# Reviewing a minibinder against a Roadblock/LAMTOR2 domain

The surface this binder covers consists of a helix with exposed hydrophobic side chains, a loop carrying an arginine, and the open edge of a β-sheet. It belongs to a Roadblock/LAMTOR2 domain-containing protein from a Chloroflexota bacterium. Nothing here is measured: all structures and outcomes come from computational prediction.

Target sequence: MAQTIAAQLDKTLNDFERNVPHVQATAVVSTDGLVIASRLPSDVEEDRIGAMGAAILSISTRSGRELERGEMVRVLIEGTEGYILIRSVGEYAILVALVEKEVRLGLLFYEAKKCIQLLREIL

Starting binder, 67 residues: DLTVLLEYERKNYVVALIKDDDDYIVEVFYYDEDDGEWWVILVAIYSNKDDAEERYRALVEAVNDEQ

Computed backbone of the complex, before any changes:
């Protein structure tokens, strides 16, 4: 039984959320800001998370190059209520995760790496 | 185009004030010695240069006080 790309992406995000306590929202976004797949609570707008993730990664990648800090494909924004993790998935996609402050960062990074590897195979 | 207006480096941190089109952006870069990679750990976007510069200077002071 073959699964659609959408179903494979949803399963991959679901597995990530199950393996990391305190993940609130996840999305796979094109570098142009279009949401490819997401698992969002009702109070998170899909278009906003897509546009925000793509814009932040674009700014950070360009500024990292300008400041000669290498390829900037990793972003972790700490706010008072939690973190935003933004990482590239190959050349054309981005993983965005919204997580609570209580998250275990080591577990988050480990599982995000696994999630990204699986996403690259699907996309 | 993106222009770096101010930058400050101390230890594992870089604080940058950046102009990109009509936006003024403050970023903090952190070098994680454990994974050997740079991370962006703060991005703040302002339409007003004075607000961005104020944030930049506050972050420079915070980096100087890190111990």
């Amino acid at each position: 039984m073959a699964q659609t790309i959408a179903a494979q992406l949803d399963k991959t995000l679901n597995d990530f959320e199950r393996n990391v306590p305190h993940v609130q929202a996840t999305a796979v976004v094109s570098t142009d800001g279009l949401v490819i797949a997401s698992r969002l609570p009702s109070d998170v707008e899909e278009d906003r998370i897509g546009a925000m993730g793509a814009a932040i990664l674009s700014i950070s990648t360009r500024s990292g190059r300008e400041l000669e800090r290498g390829e900037m494909v990793r972003v972790l924004i700490e706010g008072t209520e939690g973190y935003i993790l933004i990482r590239s998935v190959g050349e054309y996609a981005i993983l965005v995760a919204l997580v609570e402050k209580e998250v275990r960062l080591g577990l988050l990074f480990y599982e995000a790496k696994k999630c990204i590897q699986l996403l690259r195979e699907i996309l | 185009d993106l222009t770096v207006l101010l930058e400050y480096e101390r230890k594992n941190y870089v604080v940058a004030l950046i102009k990109d089109d009509d936006d003024y952006i403050v970023e903090v870069f952190y070098y994680d010695e454990d994974d050997g990679e740079w991370w962006v750990i703060l991005v703040a976007i302002y339409s007003n240069k004075d607000d961005a510069e104020e944030r930049y200077r506050a972050l420079v002071e915070a980096v100087n006080d890190e111990q």

The binder's first three strands lie across the target helix, which presents Ile59, Ser63 and Leu67, and reach Arg69 in the loop. Its fourth strand pairs with the target's sheet edge at Arg74 and Leu76. Each variant is compared with the parent, the best design up to that point.

## 1. Glutamate 27 to leucine and leucine 42 to serine

The call for glutamate 27 to leucine with leucine 42 to serine is that predicted binding goes up. On the third strand, Glu27 hydrogen-bonds to the target's Ser60 and Ser63, whereas leucine simply rests against Ser63. On the fourth, Leu42 only grazes the target's Ile77, and serine makes no consistent contact. The binder's Val14 also gains the target's Arg69.

Removing a charge from a mostly nonpolar face may be worth more than the lost hydrogen bonds, though neither replacement is tested alone. This variant becomes the parent.

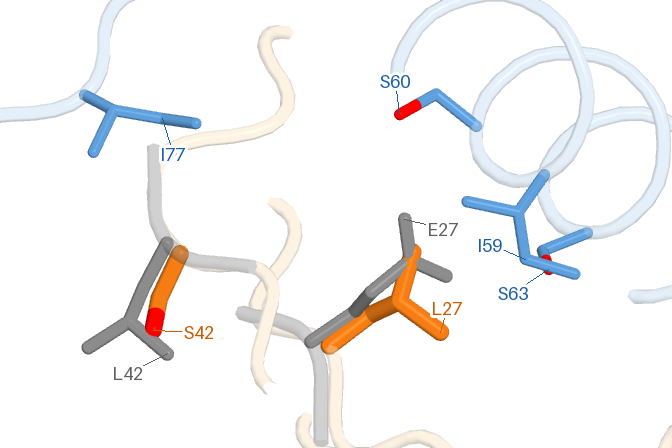
Glutamate 27 to leucine and leucine 42 to serine, with old side chains in gray, new ones in orange, and the target's Ile59, Ser60, Ser63 and Ile77 in blue. In every panel, a dashed line is a polar contact in that particular model; a bond that most other predictions lack is treated as absent in the text.

## 2. Phenylalanine 29 to threonine and tryptophan 38 to tyrosine

In the model, phenylalanine 29 to threonine with tryptophan 38 to tyrosine appears to compromise binding severely. Phe29, on the third strand, covers the target's Ser63, Gly64, Leu67 and Arg69, while threonine meets only Met72. Tyr38, on the fourth, keeps the tryptophan's contact with the target's Arg69 and adds Met72, but the binder's Val14 loses Arg69. The missing phenyl ring is the likelier cause, although the pairing leaves that open. The parent stays.

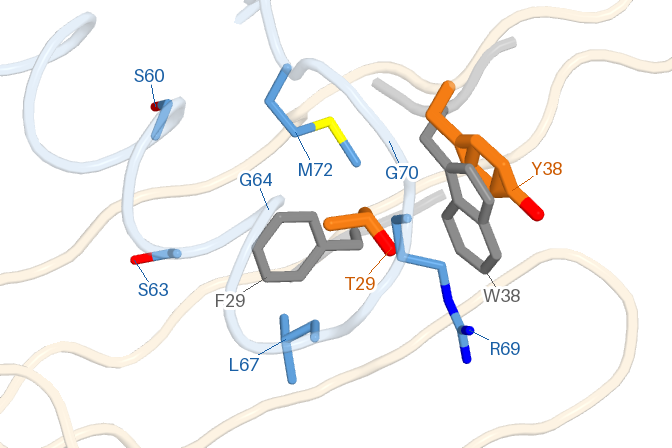
Phenylalanine 29 to threonine and tryptophan 38 to tyrosine, near the target's Ser63, Gly64, Leu67, Arg69 and Met72.

## 3. Isoleucine 45 to tryptophan

Following isoleucine 45 to tryptophan, the modelled complex is more stable. Ile45, on the fourth strand, has no lasting contact with the target, but tryptophan reaches Ala55, Ile56 and Ile59 on its helix. The large indole ring probably buries hydrophobic surface that isoleucine leaves exposed. This variant is the new parent.

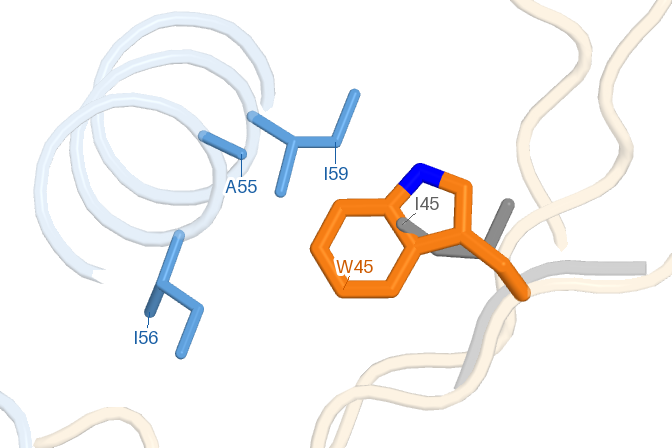
Isoleucine 45 to tryptophan, beside the target's Ala55, Ile56 and Ile59.

## 4. Phenylalanine 29 to glutamine

For phenylalanine 29 to glutamine, predicted binding is sharply down. Glutamine gives up the target's Ser63, Gly64, Leu67 and Arg69 for Met72 alone. The binder's Glu7 and Val14 also lose the target's Arg69, and its Asp20 leaves Ile59.

A glycine leaves a shallow hollow in a helix surface, which a flat ring can fill. A flexible, polar side chain seems a poor substitute over Gly64, and Phe29 is retained.

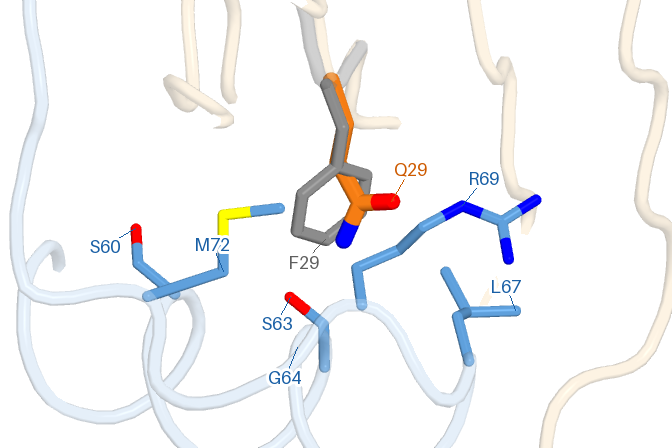
Phenylalanine 29 to glutamine, with the target's Ser63, Gly64, Leu67, Arg69 and Met72.

## 5. Leucine 27 to glutamate and glutamate 37 to aspartate

By prediction, leucine 27 to glutamate with glutamate 37 to aspartate appears to weaken binding greatly. In the parent, Leu27 lies against the target's Ser63, and Glu37, on the fourth strand, forms a salt bridge with its Arg74. The variant cannot be placed reliably on the target, so its contacts are unknown. Restoring a charge against the helix may contribute, but the starting design docks with Glu27, so that is unlikely to be the whole reason. Neither replacement is kept.

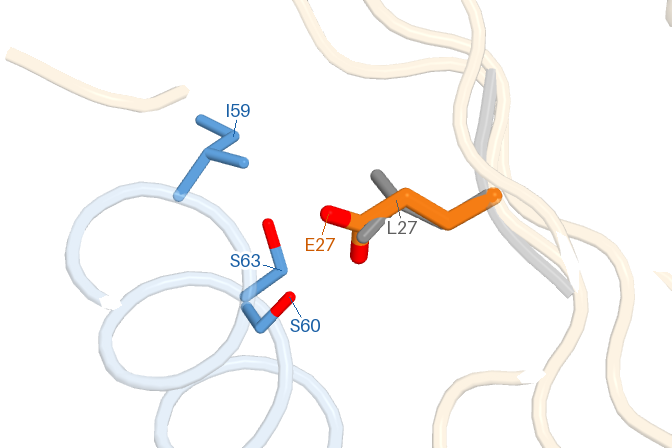
Leucine 27 to glutamate, with the variant overlaid on the parent's pose beside the target's Ile59, Ser60 and Ser63.

## 6. Aspartate 20 to tyrosine

After aspartate 20 to tyrosine, the complex is predicted to be less stable. Asp20, on the second strand, touches the target's Ile59 and forms a salt bridge with Arg62. Tyrosine touches both but cannot supply the negative charge, which suggests that the ion pair is worth more here than added bulk. Asp20 stays.

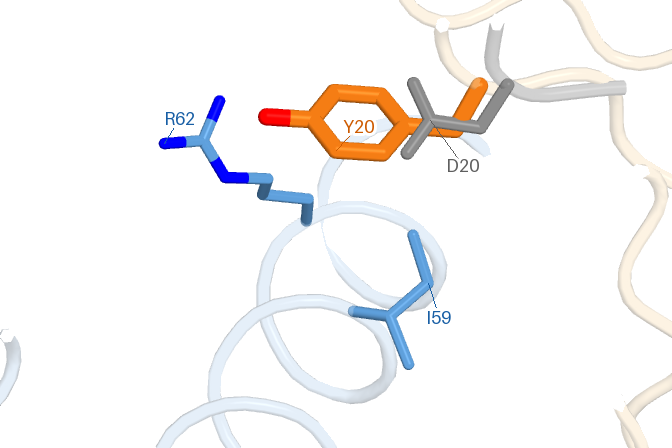
Aspartate 20 to tyrosine, next to the target's Ile59 and Arg62.

## 7. Valine 40 to isoleucine and isoleucine 41 to glutamine

With valine 40 to isoleucine and isoleucine 41 to glutamine, computed binding falls steeply. Both sit on the fourth strand. Like valine, Ile40 contacts the target's Ser60 and Val75 and makes backbone hydrogen bonds to Arg74 and Leu76. Residue 41 only brushes the target's Leu76, Ile77 and Glu78 in either form.

The contacts do not explain the drop. Crowding at 40 or a less stable strand with glutamine at 41 are both possible. The parent is unchanged.

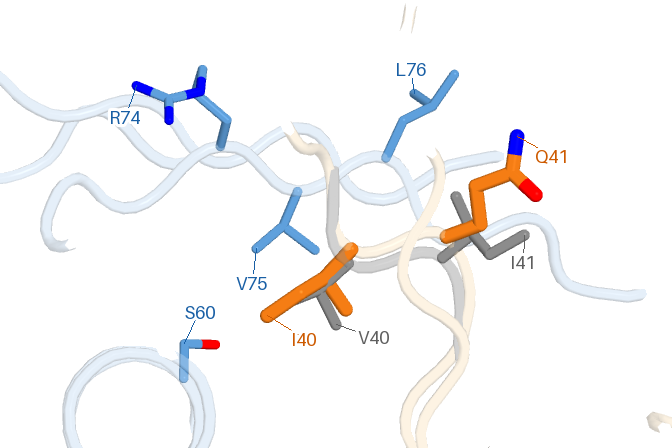
Valine 40 to isoleucine and isoleucine 41 to glutamine, with the target's Ser60, Arg74, Val75 and Leu76.

## 8. Alanine 16 to glutamine

Alanine 16 to glutamine appears, in the model, to damage binding badly. Ala16, on the second strand, just reaches the target's Leu67, while glutamine hydrogen-bonds to Ser63. Around it, the binder's Val4 loses the target's Leu67, Glu7 loses its salt bridge to Arg69, and Val14 shifts from Arg69 to Leu67. The longer side chain probably disturbs the fit of the sheet against the helix, at a cost the new hydrogen bond does not repay. Ala16 is kept.

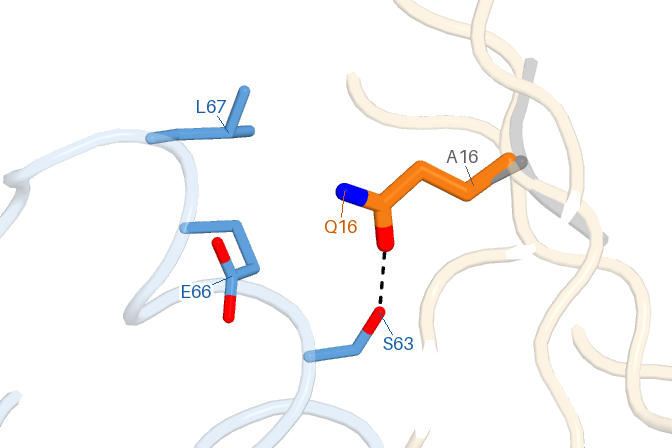
Alanine 16 to glutamine, facing the target's Ser63, Glu66 and Leu67.

## 9. Serine 42 to methionine

Following serine 42 to methionine, the modelled complex is about equally stable. Both side chains make only glancing contact with the target's Ile77, so the extra hydrophobic length seems to find little to bury. The parent keeps Ser42.

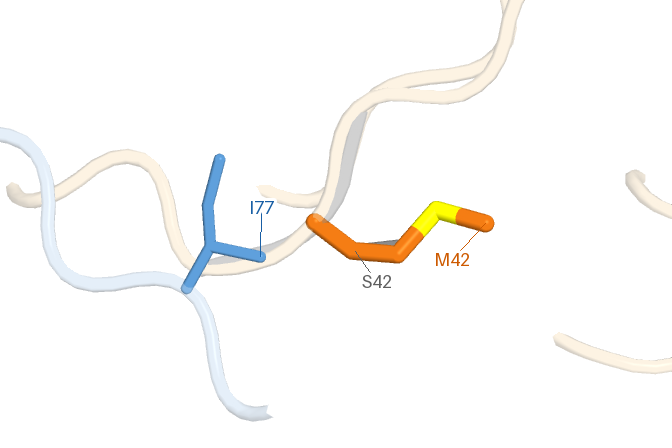
Serine 42 to methionine, near the target's Ile77.

## 10. Isoleucine 25 to leucine

The call for isoleucine 25 to leucine is that predicted binding goes down. Either residue, on the third strand, contacts the target's Ile59, but in the variant the binder's nearby Leu27 loses the target's Ser63. Isoleucine branches at its β-carbon, a shape that favors strands, and moving the branch outward may unsettle the local packing. Ile25 remains.

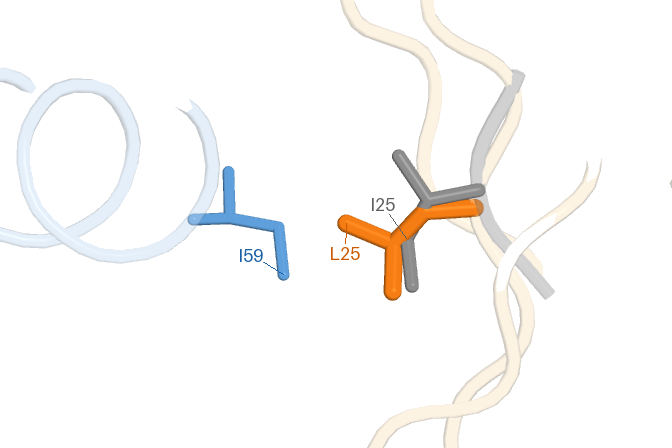
Isoleucine 25 to leucine, against the target's Ile59.

## 11. Valine 14 to serine and glutamate 37 to aspartate

In the prediction, valine 14 to serine with glutamate 37 to aspartate appears to weaken binding. On the second strand, Ser14 swaps valine's nonpolar contact with the target's Arg69 for a hydrogen bond. Asp37 preserves the salt bridge to the target's Arg74, and the binder's Asp35 forms another. The added polar interactions evidently bring no net gain, perhaps because exposed ones compete with water. The two replacements cannot be separated, and neither is carried forward.

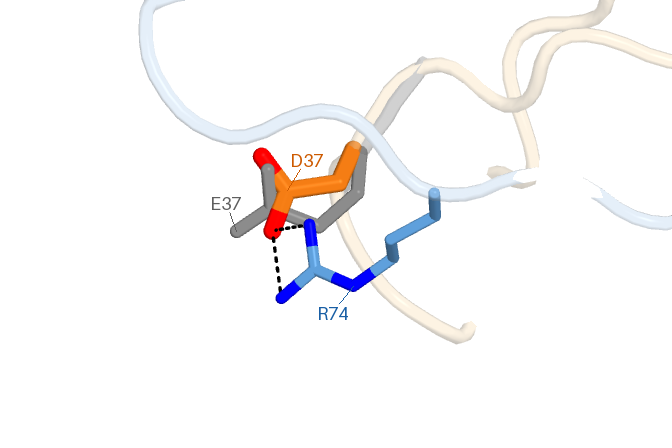
Glutamate 37 to aspartate, beside the target's Arg74.

## 12. Valine 4 to tyrosine and phenylalanine 29 to methionine

After valine 4 to tyrosine and phenylalanine 29 to methionine, the computed complex is much less stable. Tyr4, on the first strand, meets the target's Glu66 and Leu67 as valine does. Met29 keeps the target's Gly64, Leu67 and Arg69 and adds Met72, but loses Ser63. The binder's Leu2, Glu7 and Asp20 each give up a helix contact, though Leu2 finds the target's Ile59. Methionine may lack the flat shape this site favors, or tyrosine may crowd its neighbors. The parent stands.

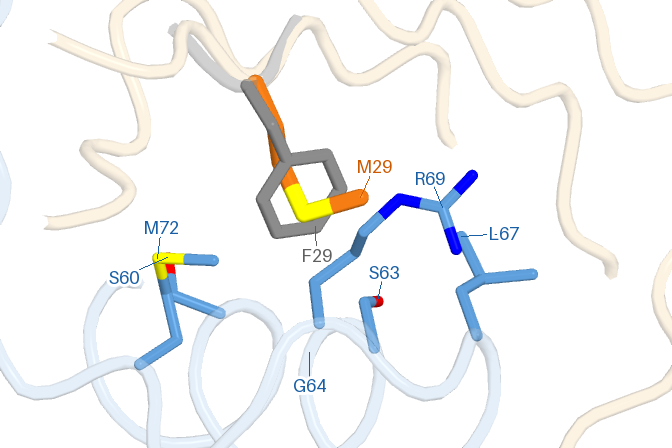
Phenylalanine 29 to methionine, with the target's Ser63, Gly64, Leu67, Arg69 and Met72.

## 13. Leucine 27 to valine and phenylalanine 29 to glutamine

For leucine 27 to valine with phenylalanine 29 to glutamine, predicted binding is far lower. The shorter Val27 only skims the target's Ile59 and Ser63, and Gln29 again leaves the helix for Met72. Glutamine alone gives a large drop in variant 4, so this result says little about valine. Both replacements are set aside.

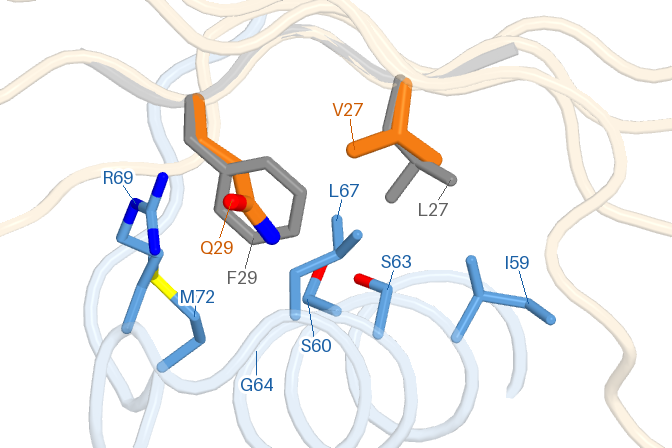
Leucine 27 to valine and phenylalanine 29 to glutamine, along the target's Ile59, Ser63, Gly64, Leu67 and Met72.

## 14. Tryptophan 45 to valine

According to the model, tryptophan 45 to valine appears to compromise binding. Contact with the target's Ala55, Ile56 and Ile59 disappears. Valine falls short just as the original isoleucine does, supporting the inference that this position needs reach as well as hydrophobicity. Trp45 stays.

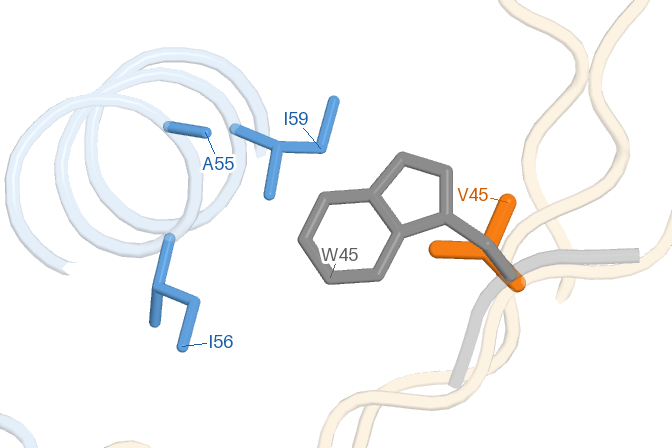
Tryptophan 45 to valine, opposite the target's Ala55, Ile56 and Ile59.

## 15. Valine 40 to alanine

With valine 40 to alanine, the complex is predicted to be about as stable as before. Alanine loses the target's Ser60 but keeps Val75 and the backbone hydrogen bonds to Arg74 and Leu76. This position seems to contribute mainly through its backbone. The parent retains Val40.

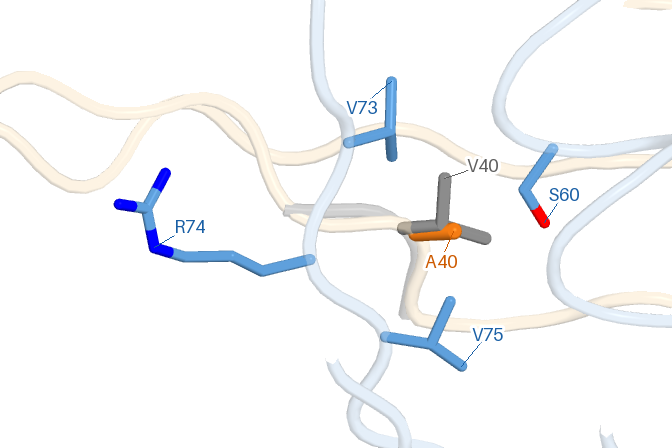
Valine 40 to alanine, with the target's Ser60, Val73, Arg74 and Val75.

## 16. Glutamate 37 to valine

The call for glutamate 37 to valine is that predicted binding rises. Valine still lies against the target's Arg74, without the salt bridge. The binder's Asp35, in the adjacent loop, takes over that pairing, and its Trp38 gains a backbone hydrogen bond to Arg74, while Val40 loses the target's Val75.

Valine favors β-structure and may help extend the pairing between the two sheets. The Asp35 bridge also appears in variant 11, so it is probably not enough by itself. This variant becomes the parent.

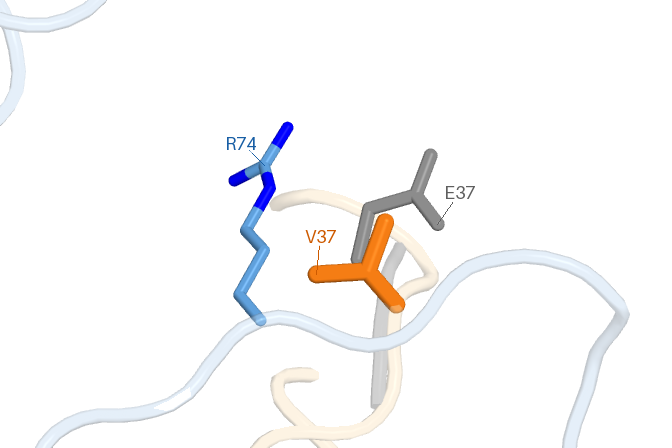
Glutamate 37 to valine, against the target's Arg74.

## 17. Glutamate 7 to histidine

Glutamate 7 to histidine appears neutral for modelled binding. On the first strand, histidine keeps the contact with the target's Leu67 but drops the salt bridge to Arg69. That bridge seems dispensable, perhaps because the binder's Glu9 also pairs with this arginine. Glu7 is left in place.

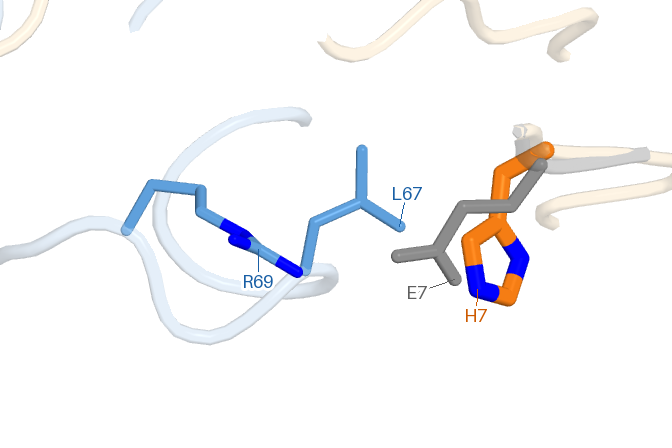
Glutamate 7 to histidine, near the target's Leu67 and Arg69.

## 18. Isoleucine 25 to valine

Following isoleucine 25 to valine, the predicted stability of the complex is essentially unchanged. Valine holds the contact with the target's Ile59. Since leucine fares worse here, β-branching seems to matter more than size. The parent keeps Ile25.

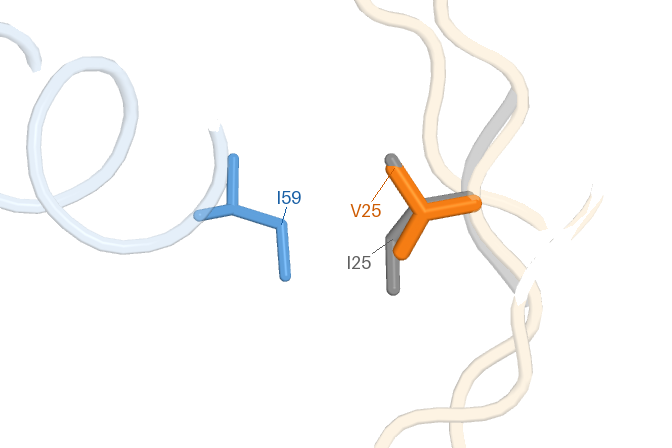
Isoleucine 25 to valine, beside the target's Ile59.

## The resulting design

The best design is variant 16, which carries glutamate 27 to leucine, glutamate 37 to valine, leucine 42 to serine and isoleucine 45 to tryptophan. It is predicted to bind far better than the starting design, and its interface is modelled with confidence.

Final sequence: DLTVLLEYERKNYVVALIKDDDDYIVLVFYYDEDDGVWWVISVAWYSNKDDAEERYRALVEAVNDEQ

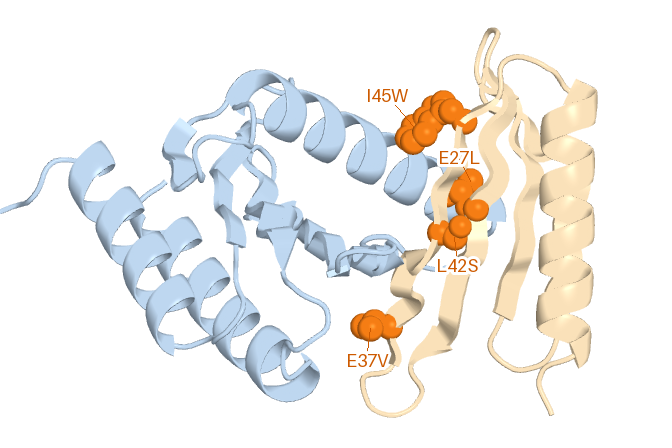
The whole final complex, with the target in pale blue, the binder in pale orange and side chains that differ from the start as orange spheres.

## What this target wants from a binder

Along the target helix, the predictions favor close-fitting nonpolar side chains. The binder's Phe29 covers the target's Gly64 and Leu67, and every variant that replaces it fares far worse. Position 45 benefits from a large ring that reaches the target's Ala55, Ile56 and Ile59. Binder position 25 suits a β-branched residue and 16 a small one. Leucine is favored at 27, though only on evidence from paired replacements.

At the target's sheet edge, the predictions favor backbone pairing through binder residues 38 and 40, with valine at 37 and valine or alanine at 40. The binder's Trp39 lies against the target's Arg74, Val75, Leu76, Leu85 and Phe109, but is never varied. Among the charges, the binder's Asp20 is worth keeping opposite the target's Arg62, while positions 7 and 37 can do without theirs. Position 42 accepts serine or methionine.

The changes to avoid, on these predictions, are polar side chains at 29, a long one at 16, short ones at 45, and trading nonpolar fit for an extra hydrogen bond.